The target is a DUF2383 domain-containing protein from Halomonas, possibly just one domain of it: MIDIKTLTLLPQNELLQASTLELKTWRRYRQLALRFLPYDAELSNRMTELGVACERRLEALRWAADNLGLGACVDLPALQDEPARAHPERFFVVDGATADQLLQEAMAAAMEAHRIARQLQAVNGTPELERPLLEYARQKQLECHILMESQTDQQKRA

The starting design is a 66-residue minibinder: MTLEELARESDAAEDAFKDYLLDKLDAGTLDRDDPRTKAQAKKVKRLFFAVERLAEREGRPGYLHQ

Folding the sequences together gives this model.
Amino acid sequence: MIDIKTLTLLPQNELLQASTLELKTWRRYRQLALRFLPYDAELSNRMTELGVACERRLEALRWAADNLGLGACVDLPALQDEPARAHPERFFVVDGATADQLLQEAMAAAMEAHRIARQLQAVNGTPELERPLLEYARQKQLECHILMESQTDQQKRA
Amino acid sequence: MTLEELARESDAAEDAFKDYLLDKLDAGTLDRDDPRTKAQAKKVKRLFFAVERLAEREGRPGYLHQ
Repeated sequence: MIDIKTLTLLPQNELLQASTLELKTWRRYRQLALRFLPYDAELSNRMTELGVACERRLEALRWAADNLGLGACVDLPALQDEPARAHPERFFVVDGATADQLLQEAMAAAMEAHRIARQLQAVNGTPELERPLLEYARQKQLECHILMESQTDQQKRA
Repeated sequence: MTLEELARESDAAEDAFKDYLLDKLDAGTLDRDDPRTKAQAKKVKRLFFAVERLAEREGRPGYLHQ
């Protein structure tokens, strides 16, 4: 008997879920890269590097989909920037407490993304996706370590 | 200068820097080492805390006060 959860994890669904999650992560790092500029240019640059890594992962997921003839199934309809959102009070980070909070939020999101990536890897039934999903999960783990290091470095500066 | 005038200057600097950064990001030419980028980042931070200090001196709420 095929579990309903197994049916929802067809290769196109796995790729779409990973790509959608990665696009949201990319938007977060892109915004943080701008927001951190007045506070800490090195932290801002680290967010840019994390964003570039997201772009590379999106390309890898697209390539994996194309190799399966599933490229249309993972074509994200909103690859454009998200519209400007209402900011709480100020867009830019100017103090360490705000920087710590934003890094904690980014870390929590990265840990959840890594957990999801590991789940996709574990339940995948498509041999052609084994290596792409393994590499995706490994890179998300590295992302968590980078954020942890960034948070530690920020706290030493306070 | 009044607190209201200083706050308007601070808000204008933030808006100008955000617009500048979005233009550079869209063009793929954002450079953190560009002197204009550094100068605007410094100006935004300086004006933010100038407002905070004046507000505190006058016993009024600043940006970080709720």

The site on the target has two parts. A helical stretch offers greasy Leu34, Leu37 and Pro38, flanked by polar Arg30, Ser44, Asn45 and Thr48, while a neighbouring loop presents Arg90, Phe91, Phe92 and Val94. The binder meets them mainly with its first two helices and the loop between. Every structure and binding verdict here comes from computation, with no experiment behind it.

The first step makes E14Q/L22F/H65N in the binder. Glu14, on the first helix, forms a salt bridge with target Arg90 and hydrogen bonds to the backbone of target Phe91 and Phe92. Leu22 rests on target Leu34, and His65 has no steady partner. The predicted call: better, making this the running best.

Gln14 keeps only a contact with target Phe92, and the binder's Ser10 and Asp11 also let go of target Arg90. Phe22, however, spans target Leu34, Ala84 and Phe91, while Asn65 stays free. The added nonpolar contact may outweigh the lost polar bonds, which compete with water anyway.

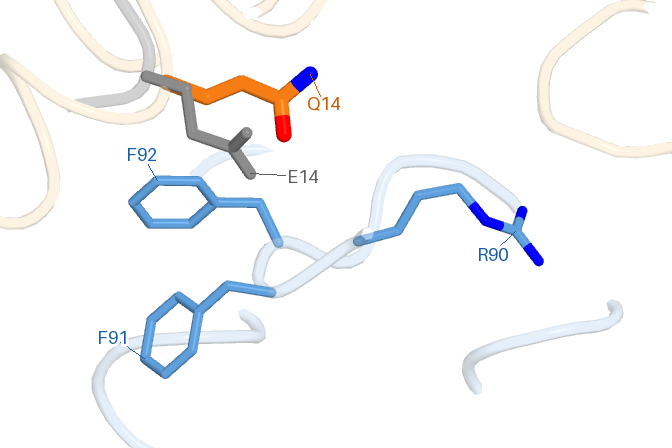
E14Q beside target Arg90, Phe91 and Phe92, with the old side chain gray, the new one orange and target residues blue. Here and below, any dashes link polar atoms that lie close in one sampled model; the text goes by what most predictions agree on, which may be fewer bonds.

Next is L21W/L25V/Y63H. Leu21 nestles among target Leu34, Leu37 and Phe92, Leu25 lies against target Arg30 and Leu34, and Tyr63 grazes target Arg90. Carrying these mutations, the binder is predicted to bind far worse than the running best. No reliable bound structure emerges, so we can only guess that tryptophan is too bulky for a spot that fits leucine.

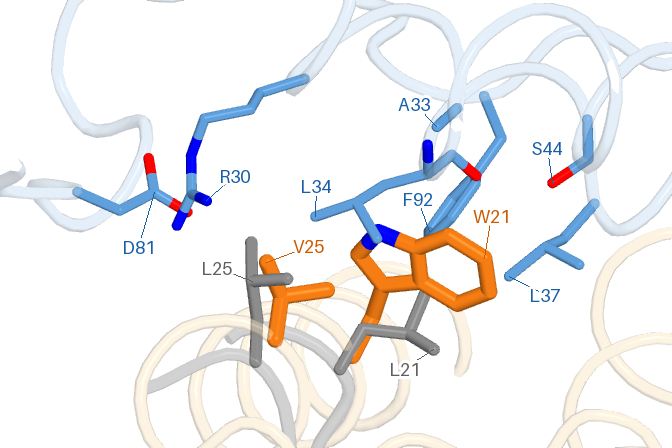
L21W and L25V laid onto the earlier design's pose, near target Arg30, Leu34, Leu37 and Phe92.

D26G/R32W/L64F reaches into the binder's loops. Arg32 lies along target Leu37, Ser44 and Asn45, hydrogen bonding to Ser44, backbone included, and Thr48. Asp26 now has no steady contact, and Leu64 touches target Asp95. The expected effect on affinity is strongly detrimental.

Trp32 settles on target Ala33, Leu34 and Leu37 without those hydrogen bonds, Phe64 meets target Arg90, and Gly26 stays unengaged. Greasy contact seems a poor substitute for arginine's polar reach, though glycine may also weaken the helix.

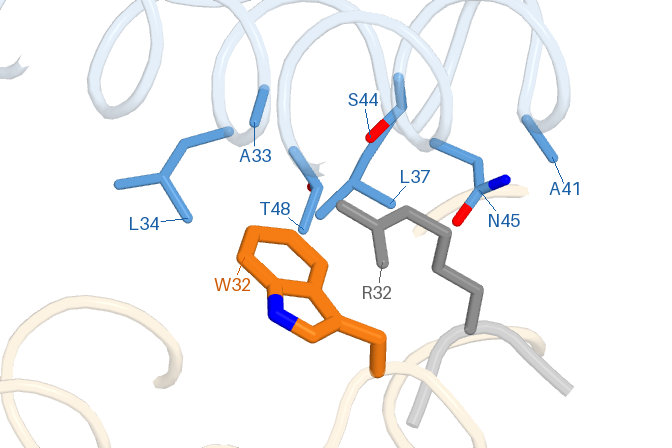
R32W among target Ala33, Leu34, Leu37, Ser44 and Thr48.

L25Y/D26E/R32E changes the leucine on target Arg30 and Leu34, lengthens the idle aspartate and reverses the charge of the hydrogen-bonding arginine. The modelled call: worse. Tyr25 touches only target Arg30, and Glu26 skims target Pro83 and Arg85. Glu32 keeps target Leu37 and a hydrogen bond to Ser44, but misses Asn45 and Thr48, probably because it is shorter and cannot donate hydrogen bonds.

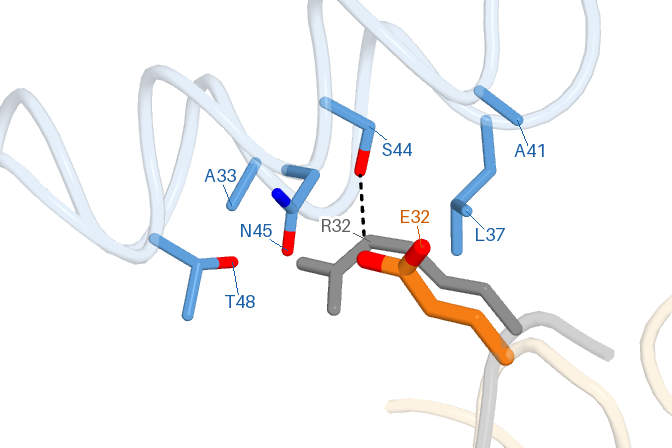
R32E near target Leu37, Ser44, Asn45 and Thr48.

L25K/R32L/L64W revisits Leu25 and Arg32, along with the leucine beside target Asp95. With these, the binder is expected to bind worse than the running best. Lys25 still touches target Leu34 but puts a positive charge near target Arg30, a likely repulsion. Leu32 holds only target Leu37, having no polar group to bond with. Trp64 finds target Arg90, and the binder's Leu21 slips off target Leu34.

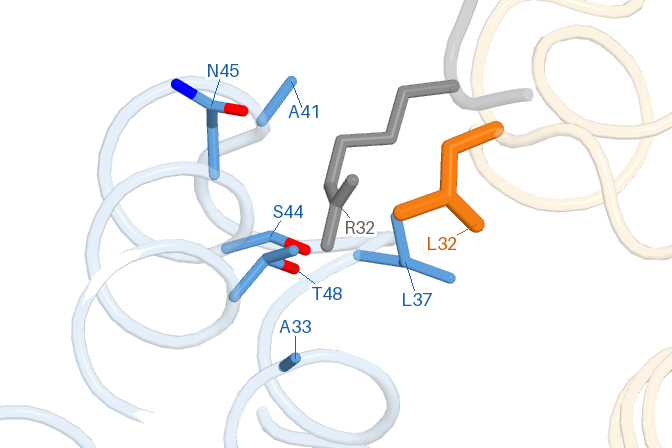
R32L near target Leu37, Ser44 and Thr48.

In K18Y/R32E/A41E, Arg32 changes alongside Lys18, which lies across target Phe91 and Phe92, and Ala41, which brushes target Leu37 and Pro38 from the second helix. The predicted effect on affinity is severely detrimental, and the complex cannot be modelled with confidence. R32E did less harm in other company, so the suspects include a rigid ring at position 18 and a charge facing nonpolar surface at 41.

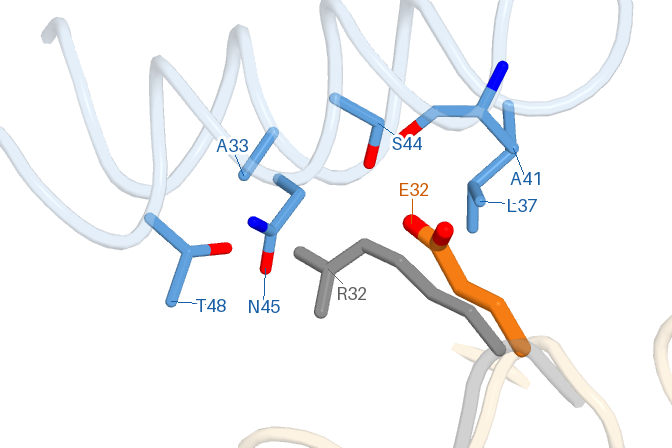
R32E laid onto the earlier design's pose, near target Leu37, Ser44 and Thr48.

Then comes Q14S/F17A/K45D. Gln14 touches target Phe92, Phe17 bridges target Leu37 and Phe92, and Lys45 sits at the fringe of target Pro38 and Val94. The computed call: far worse.

The binder shifts on the target. Ser14 hardly reaches target Phe92, Ala17 keeps that ring but loses Leu37, and Asp45 only grazes target Pro38. Shrinking two side chains probably hollows out the middle of the interface.

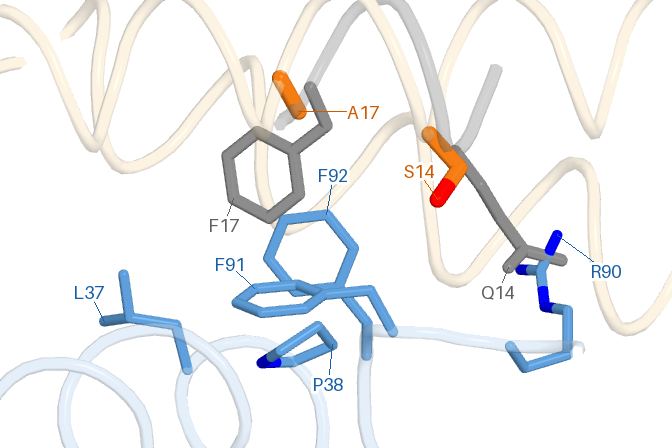
F17A and Q14S facing target Leu37, Pro38 and Phe92.

F17Y/R32L/Y63M adds a hydroxyl to that bridging ring, swaps the polar arginine for leucine and replaces the tyrosine near target Arg90. So changed, the binder is predicted to bind much worse than the running best.

Tyr17 loses target Leu37, Leu32 again touches only that leucine, and Met63 has no steady partner. The binder's Leu21 and Val44 lose target Leu34 and Phe92, respectively. A new salt bridge from binder Asp19 to target Arg85 apparently cannot repay these losses.

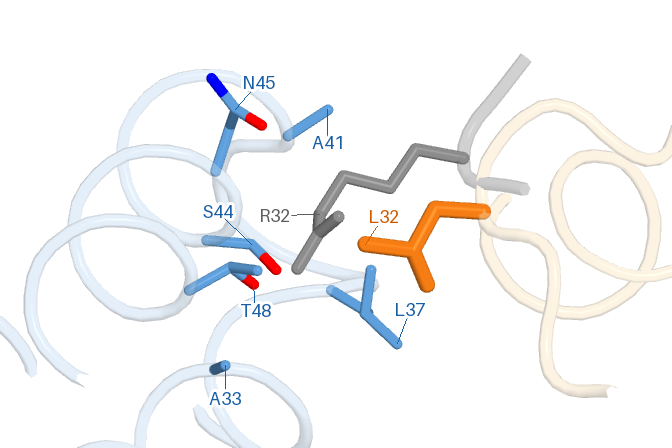
R32L with target Leu37, Ser44, Asn45 and Thr48.

F17Y/F22L/R32Q pairs the same tyrosine with changes to Phe22, which covers target Leu34, Ala84 and Phe91, and to Arg32 on its polar patch. The modelled effect on affinity is detrimental.

This time Tyr17 keeps target Leu37 and Phe92, and Gln32 still hydrogen bonds to target Ser44 and Thr48. But glutamine misses Asn45 and the Ser44 backbone, and Leu22 only skims target Leu34. Reach may matter at both 22 and 32.

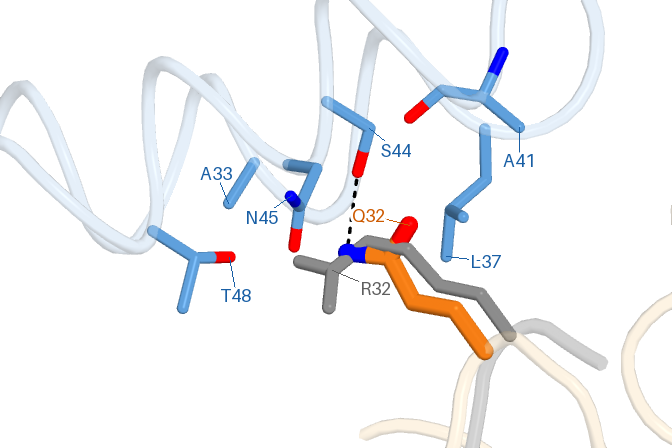
R32Q near target Leu37, Ser44 and Thr48.

K18M/R32Y/A41W replaces the lysine on the target's two phenylalanines, the loop arginine and the alanine beside target Pro38. The predicted call: far worse. There is no trustworthy bound structure to explain why, although tryptophan may simply not fit in alanine's place.

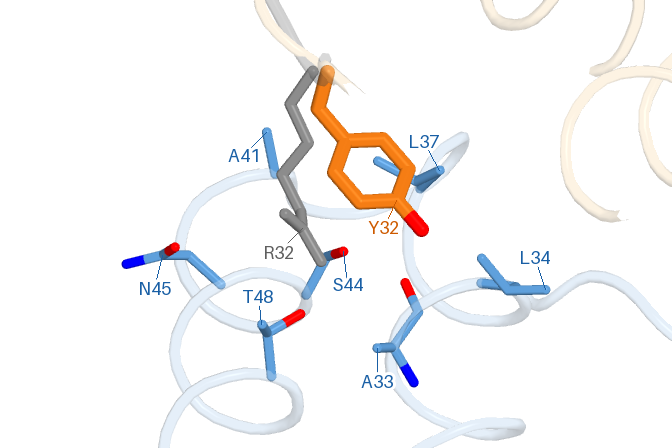
R32Y laid onto the earlier design's pose, near target Leu34, Leu37, Ser44 and Thr48.

Q14K/K18L/L25V stays on the first helix, where Gln14 and Lys18 share target Phe92, Lys18 also meets Phe91, and Leu25 meets target Arg30 and Leu34. Carrying it, the binder is expected to bind far worse than the running best.

Lys14 and Leu18 keep the old contacts, and Leu18 adds target Pro88. Val25 loses target Arg30, and binder Phe22 comes off target Phe91. These modest changes don't readily explain so large a drop.

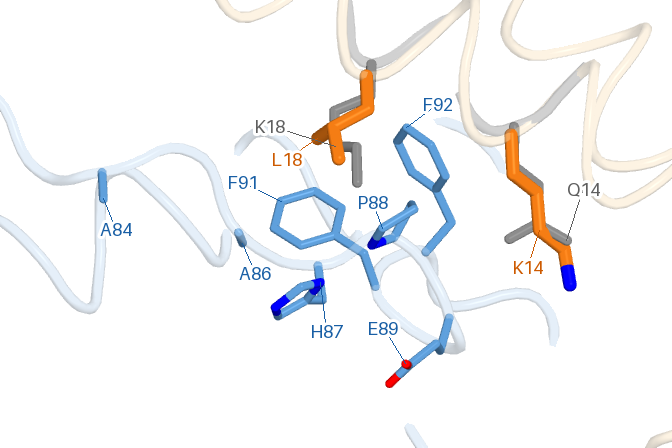
K18L and Q14K beside target Pro88, Phe91 and Phe92.

F22L/A41G/F48Y alters the ring reaching target Ala84 and Phe91, the alanine near target Pro38, and Phe48, which leans on target Val94. The computed effect on affinity is heavily detrimental. Leu22 retains only target Leu34, while Gly41 grazes target Pro38 and Tyr48 keeps Val94. Losing the ring at 22 is a plausible cost, and glycine may loosen the second helix.

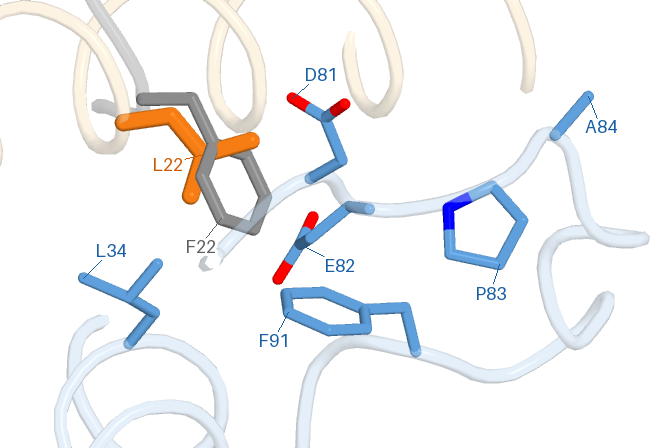
F22L near target Leu34, Ala84 and Phe91.

F22Y/D26Y/K45L adds a hydroxyl to Phe22 and replaces two charged residues: Asp26, with no steady partner, and Lys45, at the edge of target Pro38 and Val94. The predicted call: better, so these mutations join E14Q and H65N in the running best.

Tyr22 covers target Leu34, Pro83 and Phe91. Tyr26 lies against target Gln80 and Pro83, with a backbone hydrogen bond to Gln80. Leu45 settles onto target Pro38 and Val94, and the binder's Phe17 and Ala41 also engage that proline. Aromatic rings sit well against proline, and leucine suits a nonpolar patch, so each mutation could contribute.

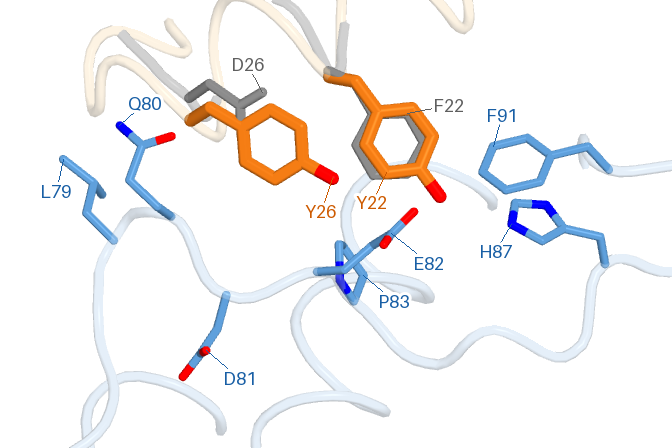
F22Y and D26Y along target Gln80, Pro83 and Phe91.

Y22L/Y26E/L45K changes those same positions, with the tyrosines sharing target Pro83 and the leucine on target Pro38 and Val94. This binder is predicted to bind worse than the running best.

Leu22 now touches target Arg85 instead, Glu26 just brushes it, and Lys45 loses target Val94. The binder's Phe17 and Ala41 leave target Pro38. This supports the value of the previous contacts as a group, without separating them.

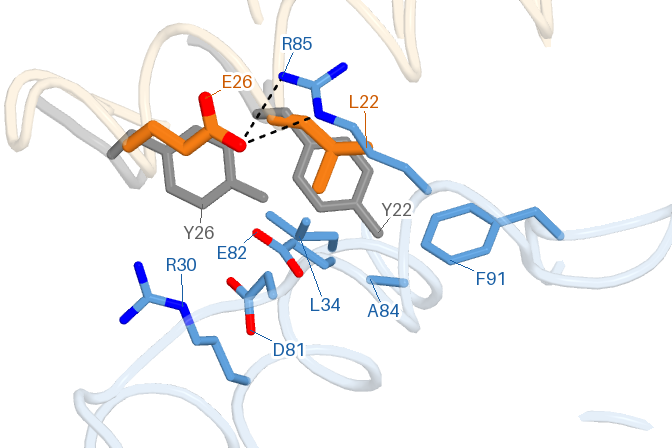
Y22L and Y26E near target Leu34, Arg85 and Phe91.

In F17Y/L25N/Y26D, the outgoing Phe17 touches target Leu37, Pro38 and Phe92, Leu25 touches target Arg30 and Leu34, and Tyr26 touches target Gln80 and Pro83. The expected effect on affinity is detrimental.

Tyr17 loses target Leu37, Asn25 makes only glancing contacts, and binder Tyr22 leaves target Pro83. Asp26 sits close to target Asp81, so charge repulsion probably compounds the thinner packing.

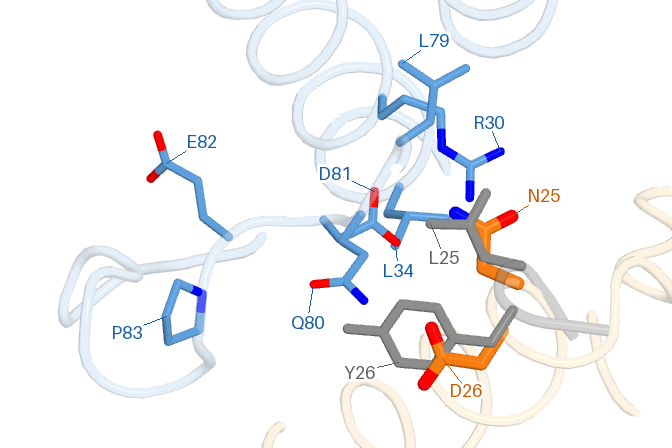
Y26D and L25N near target Arg30, Leu34, Gln80, Asp81 and Pro83.

L21D/G28A/F49M changes the leucine amid target Leu34, Leu37 and Phe92, a loop glycine grazing target Leu79, and a phenylalanine on target Val94. The modelled call: far worse, with no dependable bound structure. Burying a charge among greasy side chains is costly, which makes Asp21 the leading suspect.

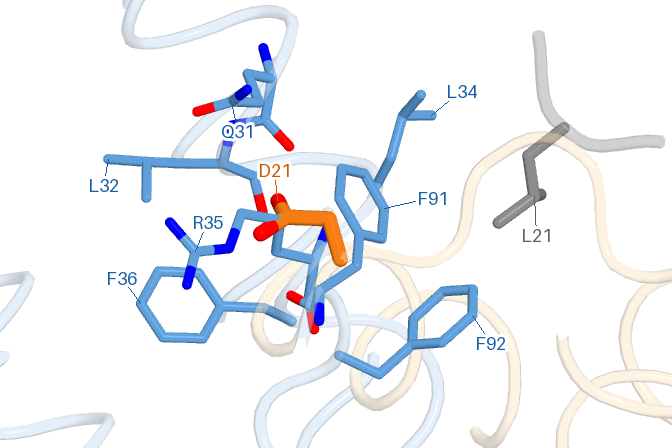
L21D laid onto the earlier design's pose, near target Leu34, Phe91 and Phe92.

Y26E/R32T/F48Y replaces the tyrosine on target Gln80 and Pro83, the arginine bonded to target Ser44 and Thr48, and the phenylalanine on target Arg90 and Val94. Carrying these, the binder is predicted to bind far worse than the running best. Tyr48 keeps its contacts, but Glu26 has no steady partner and Thr32 reaches only target Leu37. The likely cause is losing two footholds at once.

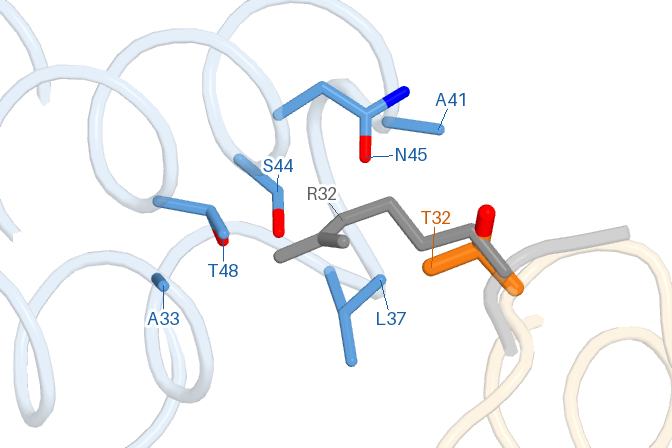
R32T near target Leu37, Ser44, Asn45 and Thr48.

The best design overall carries E14Q/L22Y/D26Y/K45L/H65N. It has a confidently modelled interface and is predicted to bind far better than the start: MTLEELARESDAAQDAFKDYLYDKLYAGTLDRDDPRTKAQAKKVLRLFFAVERLAEREGRPGYLNQ

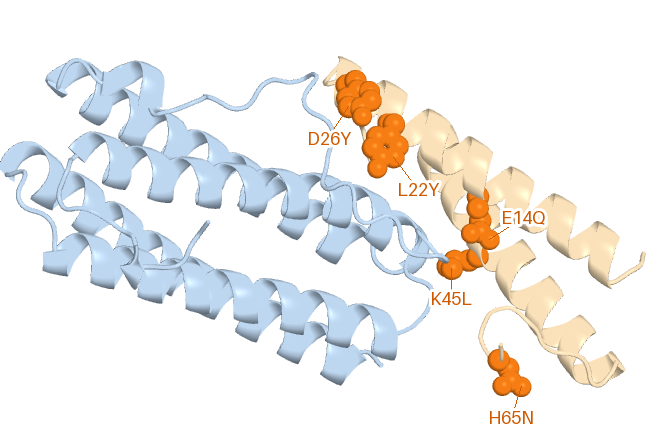
The final complex, with the target pale blue, the binder pale orange and side chains that differ from the start as orange spheres.

Since mutations always came in groups, the lessons for individual positions are inferences. The predictions favor a well-fitted nonpolar centre, with binder Phe17, Leu21 and Leu25 covering target Leu34, Leu37 and Phe92. Binder Gln14 and Lys18 lie against the target's loop phenylalanines, while Val44, Leu45, Phe48 and Phe49 cover target Pro38 and Val94, and Ala41 stays small.

Around that centre, they favor aromatic rings at binder positions 22 and 26, reaching target Gln80, Pro83 and Phe91. At 32 they favor arginine, a long hydrogen-bond donor for target Ser44 and Thr48; every design that replaced it fared worse.

They argue against bulk or charge at binder positions 21 and 41, shrinking Phe17, replacing Lys18 or Leu25, and placing like charges beside target Arg30 or Asp81. The starting salt bridges to target Arg90 appear dispensable, at least when nonpolar contact grows elsewhere.